The target is an ester cyclase from Bacteroidota: MDSLATRHFYQRYIDCLNNRSLGDLDQFVSQTVIYNQNQISLKDYQEMLTQNFRDIPDLYFHVDLLLTQENEIACRLNFSCTPVTVFMGIPVHGQKVSFSEHVFYRLAGNKISEVWSLIDKDAIRDQIKGEFLF

The starting binder is a 116-residue nanobody: QLQLVESGGGLVQAGGSMRLSCAASGSTFRVYAGWHRQAPGKQRELVAAIKNGEIKYDDSVKGRFTISRDNTKNTVYLQMNSLKVEDTAVYYCAKGFVDPFEGLYWGQGTQVTVSS

Co-folded model of the target and the binder:
Amino acid sequence: MDSLATRHFYQRYIDCLNNRSLGDLDQFVSQTVIYNQNQISLKDYQEMLTQNFRDIPDLYFHVDLLLTQENEIACRLNFSCTPVTVFMGIPVHGQKVSFSEHVFYRLAGNKISEVWSLIDKDAIRDQIKGEFLF
Amino acid sequence: QLQLVESGGGLVQAGGSMRLSCAASGSTFRVYAGWHRQAPGKQRELVAAIKNGEIKYDDSVKGRFTISRDNTKNTVYLQMNSLKVEDTAVYYCAKGFVDPFEGLYWGQGTQVTVSS
């Protein structure tokens, strides 16, 4: 998949997430994915996102910066959302939090096969009073 | 559904040994497996953890405590030797997730009491 096709693929993937169409993730995500050096199944990937939307009902993936090459994606995602009860192991009380995620993807067979994701935990800690994140 | 079941706590004399176990069901220990403790009136603090294959210990337990994991039993252990009265606390098993949006999932805790 060339750079332009990879960009359009990612935009459709993000739309799928934001529409909560997680049953369609098999169109974008391989049956087996290496996620932050851990092998997970497509079902694990779907369950992960299902839990994210449960814990953060207003979660929305805003693409801030998108760079693509053939089968490779680098993205900065921005979030401004309202987690319920607990976020990252810290009790919350309906406050809005803002943070970014930096994520790299590799495609194989025109689907996401490897993911490297980091979120800005210090920004979250600074906004949420209480216990420190691990 | 994810469950963490801690066992092995109790009363032990100072200088003694004890092994804690934490068995997980519904999800596997992969990214993070750890032991934390909370003494009365204090905040919960890290004791020992395995994070992405790297082992960390709090300075107060280095050389006395050993964390280990049995992947076939989906169980993490804390071997505690040369126990001190200061080690008295509720010990909590913690599991992390591949998803960076998740925090730690906690067990119910097991009391460890070290008598002099």

The site spans a helical stretch of the target (D44 to D55), strand residues including Y35, N38 and I40, and loop residues including F87 and I119. The nanobody starts out engaging it mainly through CDR3 residues V98 to F101, supported by R30 and V31 in CDR1. Numbering runs sequentially along each chain and follows no antibody scheme. All structures and outcomes here are computed rather than measured.

## Round 1: A49->L and P100->S

With A49->L and P100->S, predicted binding weakens. Binder P100 rests against target Y35 and I119, while A49 in CDR2 has no lasting contact. The variant cannot be placed reliably, and neither edit can be blamed alone. The start remains the running best.

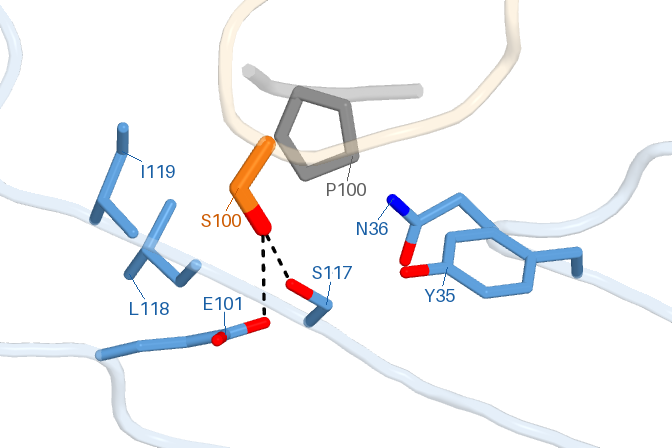
P100->S near target Y35 and I119, with the old side chain gray, the new one orange and target residues blue. The close-ups each come from a single predicted structure, whose polar contacts are dashed; the description keeps to bonds found in a majority of the models.

## Round 2: D99->I and F101->I

If I had to sum up the prediction for D99->I with F101->I, it'd be far worse. Binder D99 hydrogen-bonds to target N52, and binder F101 sits among target I56, L59, F79, F99 and I119. Isoleucine offers neither a polar group nor a ring, but without a dependable model the two effects cannot be separated.

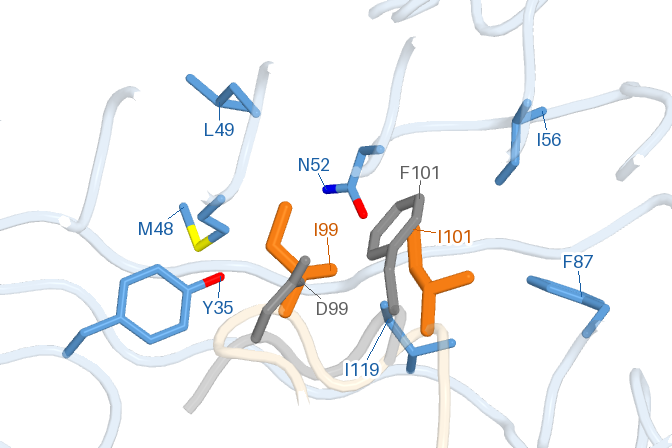
D99->I and F101->I near target M48, N52 and I119.

## Round 3: K51->F

The K51->F variant is predicted to bind much less tightly than the running best. Binder K51, in CDR2, makes no consistent contact, and the variant finds no convincing placement. The contacts do not explain this loss.

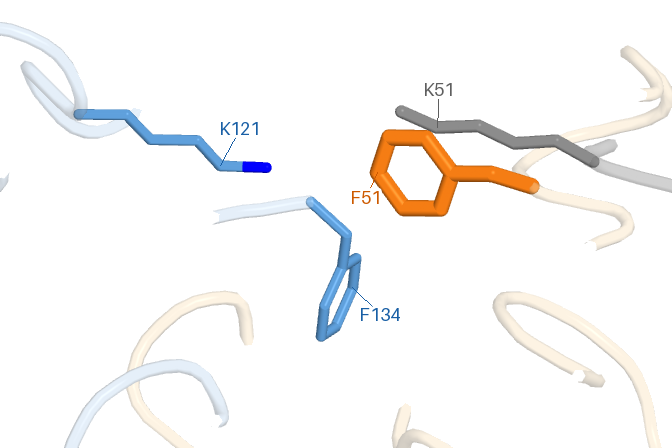
K51->F, with target K121 and F134.

## Round 4: D99->M

With D99->M, modelled binding weakens. Methionine could plausibly lie against target M48, as the aspartate does, but is a poor hydrogen-bond partner for target N52. The position seems to prefer a short polar side chain, though the new geometry is uncertain.

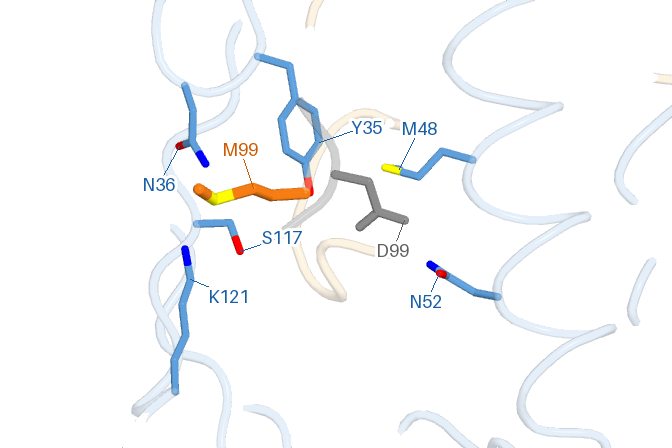
D99->M near target Y35, M48 and N52.

## Round 5: G103->R

In a word, the prediction for G103->R is better. This CDR3 glycine only grazes target M88 and G89. Arginine forms a salt bridge with target D55, hydrogen-bonds to N52 and leans on F87 and M88.

The nanobody also shifts. Its S27 and T28 gain hydrogen bonds to target E47, its D99 loses the bond to target N52, and its F101 leaves target L59 and F79. The gain may reflect both the new side chain and the new seating. G103->R carries forward.

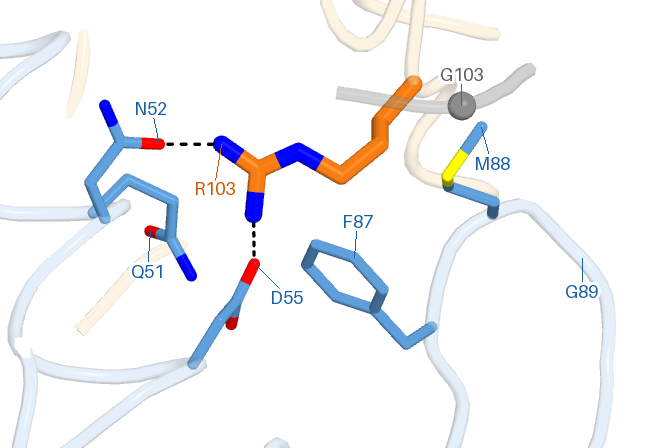
G103->R near target N52, D55, F87 and M88.

## Round 6: V98->E

The V98->E variant is expected to bind far less tightly than the running best. Binder V98 nestles against target Y35, N38 and I40. Glutamate yields no trustworthy complex, probably because burying a charge on this largely nonpolar patch is costly.

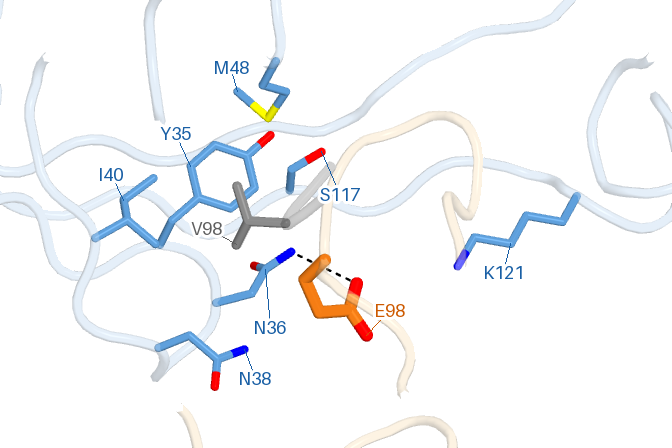
V98->E near target Y35, N38 and I40.

## Round 7: S27->R

With S27->R, computed binding weakens. In CDR1, arginine replaces serine's hydrogen bond to target E47 with a salt bridge. However, binder T28 loses its backbone bond to that glutamate, and binder R30 loses its packing and salt bridge with target D44. The new charge pair apparently fails to repay its neighbours' losses.

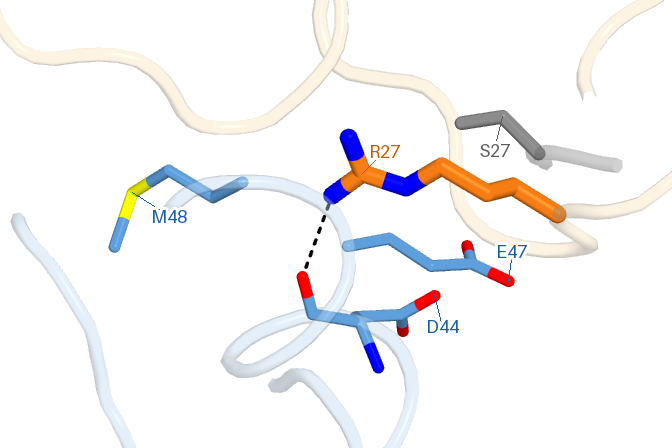
S27->R near target D44, E47 and M48, with the old binder laid onto the new pose.

## Round 8: V98->P

My one-word summary of the prediction for V98->P is better. Proline keeps contact with target Y35 and I40, reaches M48 and makes a backbone hydrogen bond to N36. Binder S27 and T28 switch their hydrogen bonds from target E47 to D44. Proline's ring restricts the backbone and may hold CDR3 in a suitable shape. V98->P joins G103->R in the running best.

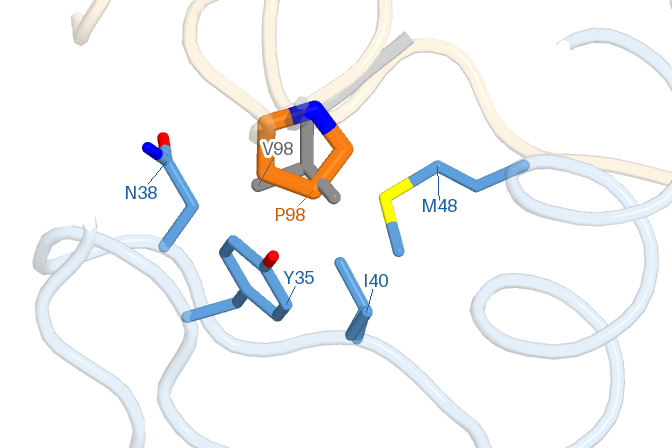
V98->P near target Y35, N38, I40 and M48.

## Round 9: P98->H and E102->W

The variant carrying P98->H and E102->W is predicted to bind much less tightly than the running best. Binder E102 forms salt bridges with target K121 and R125, which tryptophan cannot do, and histidine puts a larger, more polar ring at proline's patch. Either could be responsible, and no reliable structure emerges.

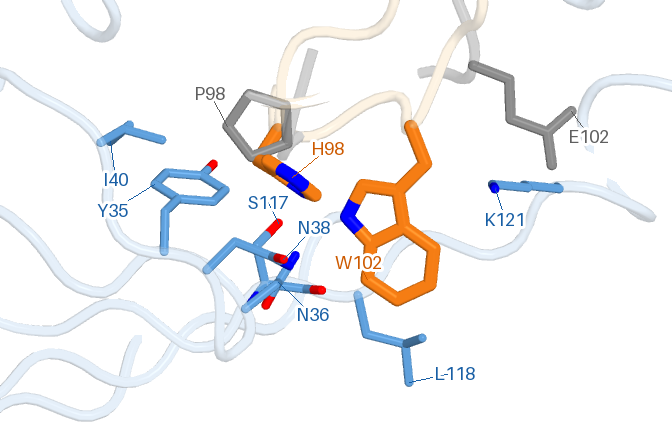
P98->H and E102->W near target Y35, I40 and K121.

## Round 10: P98->V and D99->N

With P98->V and D99->N, predicted binding weakens. Valine still touches target Y35, I40 and M48 but lacks the backbone bond to N36. Asparagine keeps the bond to target N52 but leaves Y35, and the CDR1 hydrogen bonds return to target E47. Undoing round 8 could account for the decline, so the cost of removing the charge is unclear.

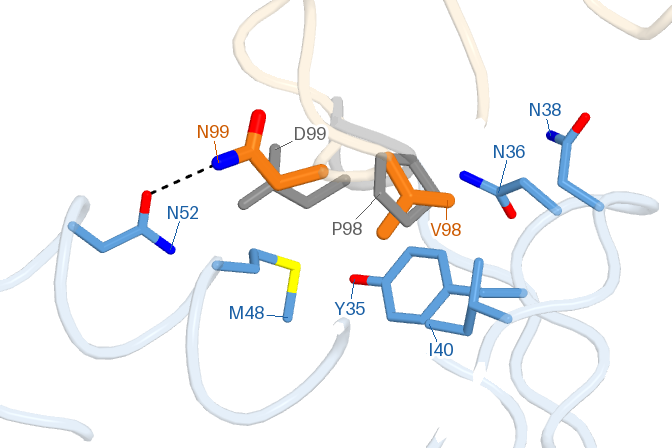
P98->V and D99->N near target Y35, N36, M48 and N52.

## Round 11: P100->Y

Summed up briefly, P100->Y is computed to be far worse. In the running best, binder P100 lies along target S117, L118 and I119. Tyrosine loses L118, while binder D99 and R103 lose packing against target Y35 and D55 respectively. The bulky ring may unsettle the surrounding loop.

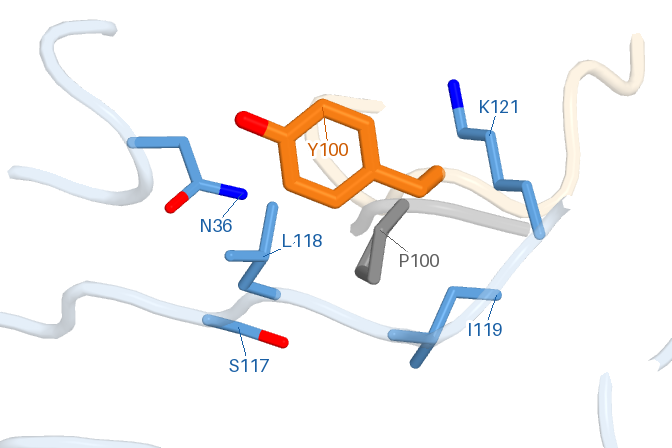
P100->Y near target S117, L118 and I119.

## Round 12: F101->A and R103->S

The variant with F101->A and R103->S is modelled as binding more tightly than the running best. Alanine retains target F87 but gives up N52, F99 and I119. Serine keeps the hydrogen bond to target N52 without the salt bridge to D55. Binder L104 gains a backbone bond to target Q51, while binder T28 lets go of target D44.

Smaller side chains may let CDR3 settle more comfortably, although the contacts do not fully explain the gain and neither edit earns sole credit. Both carry forward alongside P98.

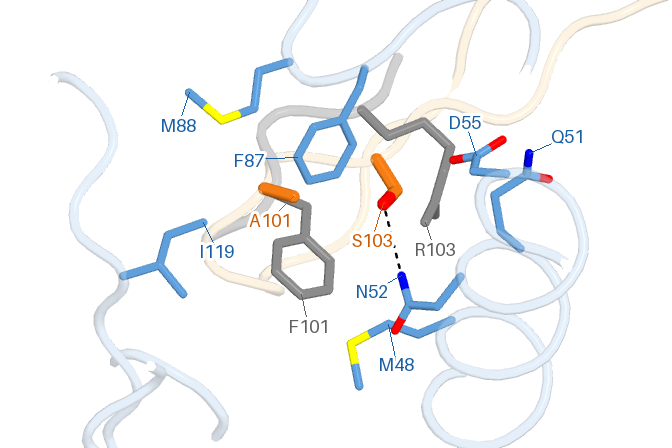
F101->A and R103->S near target Q51, N52, D55 and F87.

## Round 13: F97->N

With F97->N, expected binding weakens sharply. Binder F97, in CDR3, covers target E47, M48 and Q51 on the helix. Small, polar asparagine probably cannot replace that broad surface, and the variant has no well-defined placement.

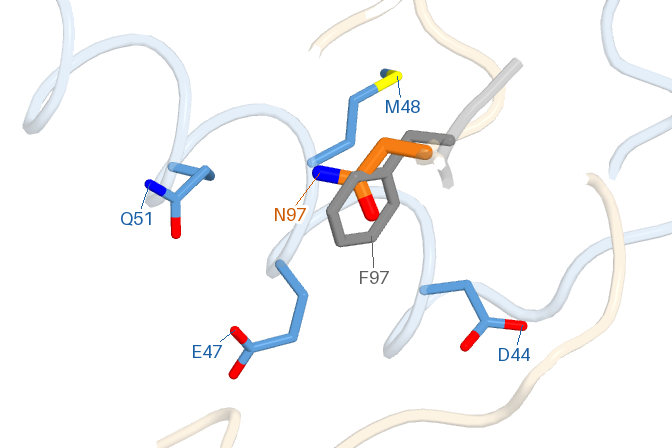
F97->N near target E47, M48 and Q51.

## Round 14: V31->S and P98->W

My short verdict on the prediction for V31->S with P98->W is far worse. Binder V31 and P98 both touch target N38. Serine removes nonpolar surface there and tryptophan may overcrowd the patch, but the model is too uncertain to show either effect.

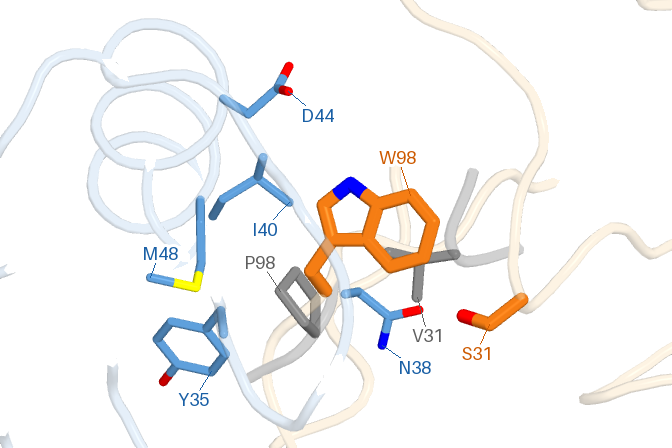
V31->S and P98->W near target Y35, N38 and I40.

## Round 15: K95->R

The K95->R variant is predicted to bind far less tightly than the running best. Binder K95, at the base of CDR3, only brushes target D44. Arginine makes no stable contact, and binder L104 loses its bond to target Q51. These small changes hardly explain so large a drop, which may involve loop shape.

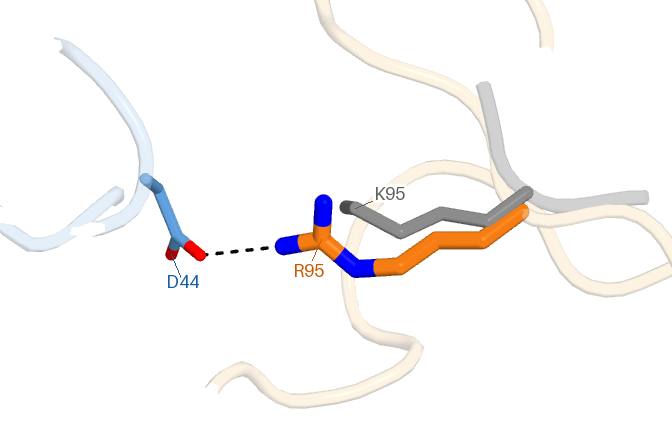
K95->R, with target D44.

## Round 16: R30->S and G96->Q

With R30->S and G96->Q, predicted binding holds about steady. Before and after, binder position 30 only skims the target and position 96 has no persistent contact. Binder L2 and T28 gain hydrogen bonds to target E47 and D44, while binder A101, S103 and L104 lose their contacts with target F87, N52 and Q51. The changes seem to cancel, and neither edit is kept.

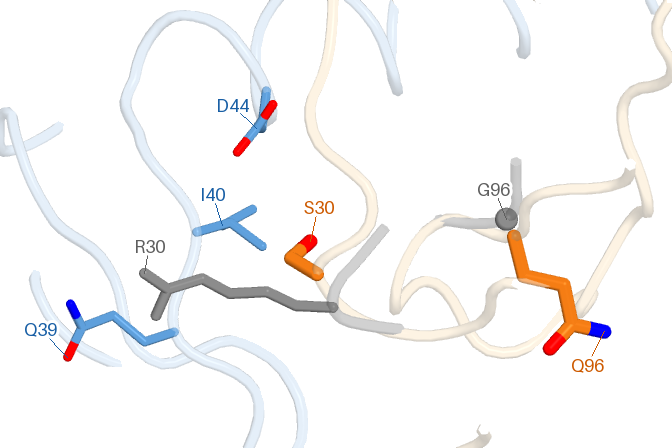
R30->S and G96->Q near target Q39, I40 and D44.

## What the target wants

The best design overall comes from round 12: QLQLVESGGGLVQAGGSMRLSCAASGSTFRVYAGWHRQAPGKQRELVAAIKNGEIKYDDSVKGRFTISRDNTKNTVYLQMNSLKVEDTAVYYCAKGFPDPAESLYWGQGTQVTVSS

It differs from the start by V98->P, F101->A and G103->S, and is predicted to bind far better, with a confidently modelled interface.

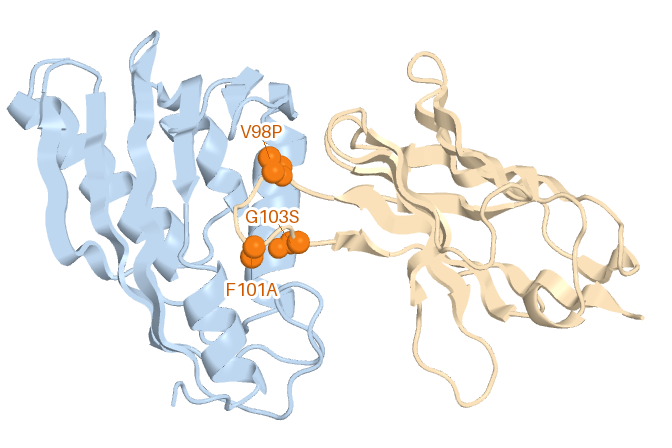
The whole final complex, with the target pale blue, the binder pale orange and the side chains changed from the start as orange spheres.

The predictions favor an interface carried by binder positions 97 to 104. They favor an aromatic ring at 97 against the target helix, proline at 98 against target Y35, I40 and M48, a short polar aspartate at 99 facing target N52, and a compact proline at 100 beside target S117 to I119. Alanine at 101 and serine at 103 do well as a pair. Binder E102 complements target K121, and the binder L104 backbone bonds to target Q51. At the edge, binder L2, S27 and V31 meet target E47, D44 and N38 respectively.

The predictions disfavor negative charge at binder position 98, methionine at 99, a bulky ring at 100, asparagine at 97 and arginine at 27. Large rings at 98 also fare poorly, though only tested alongside other edits. Finally, they favor keeping binder K51 and K95, where the replacements tried are costly even though these lysines make little or no contact with the target.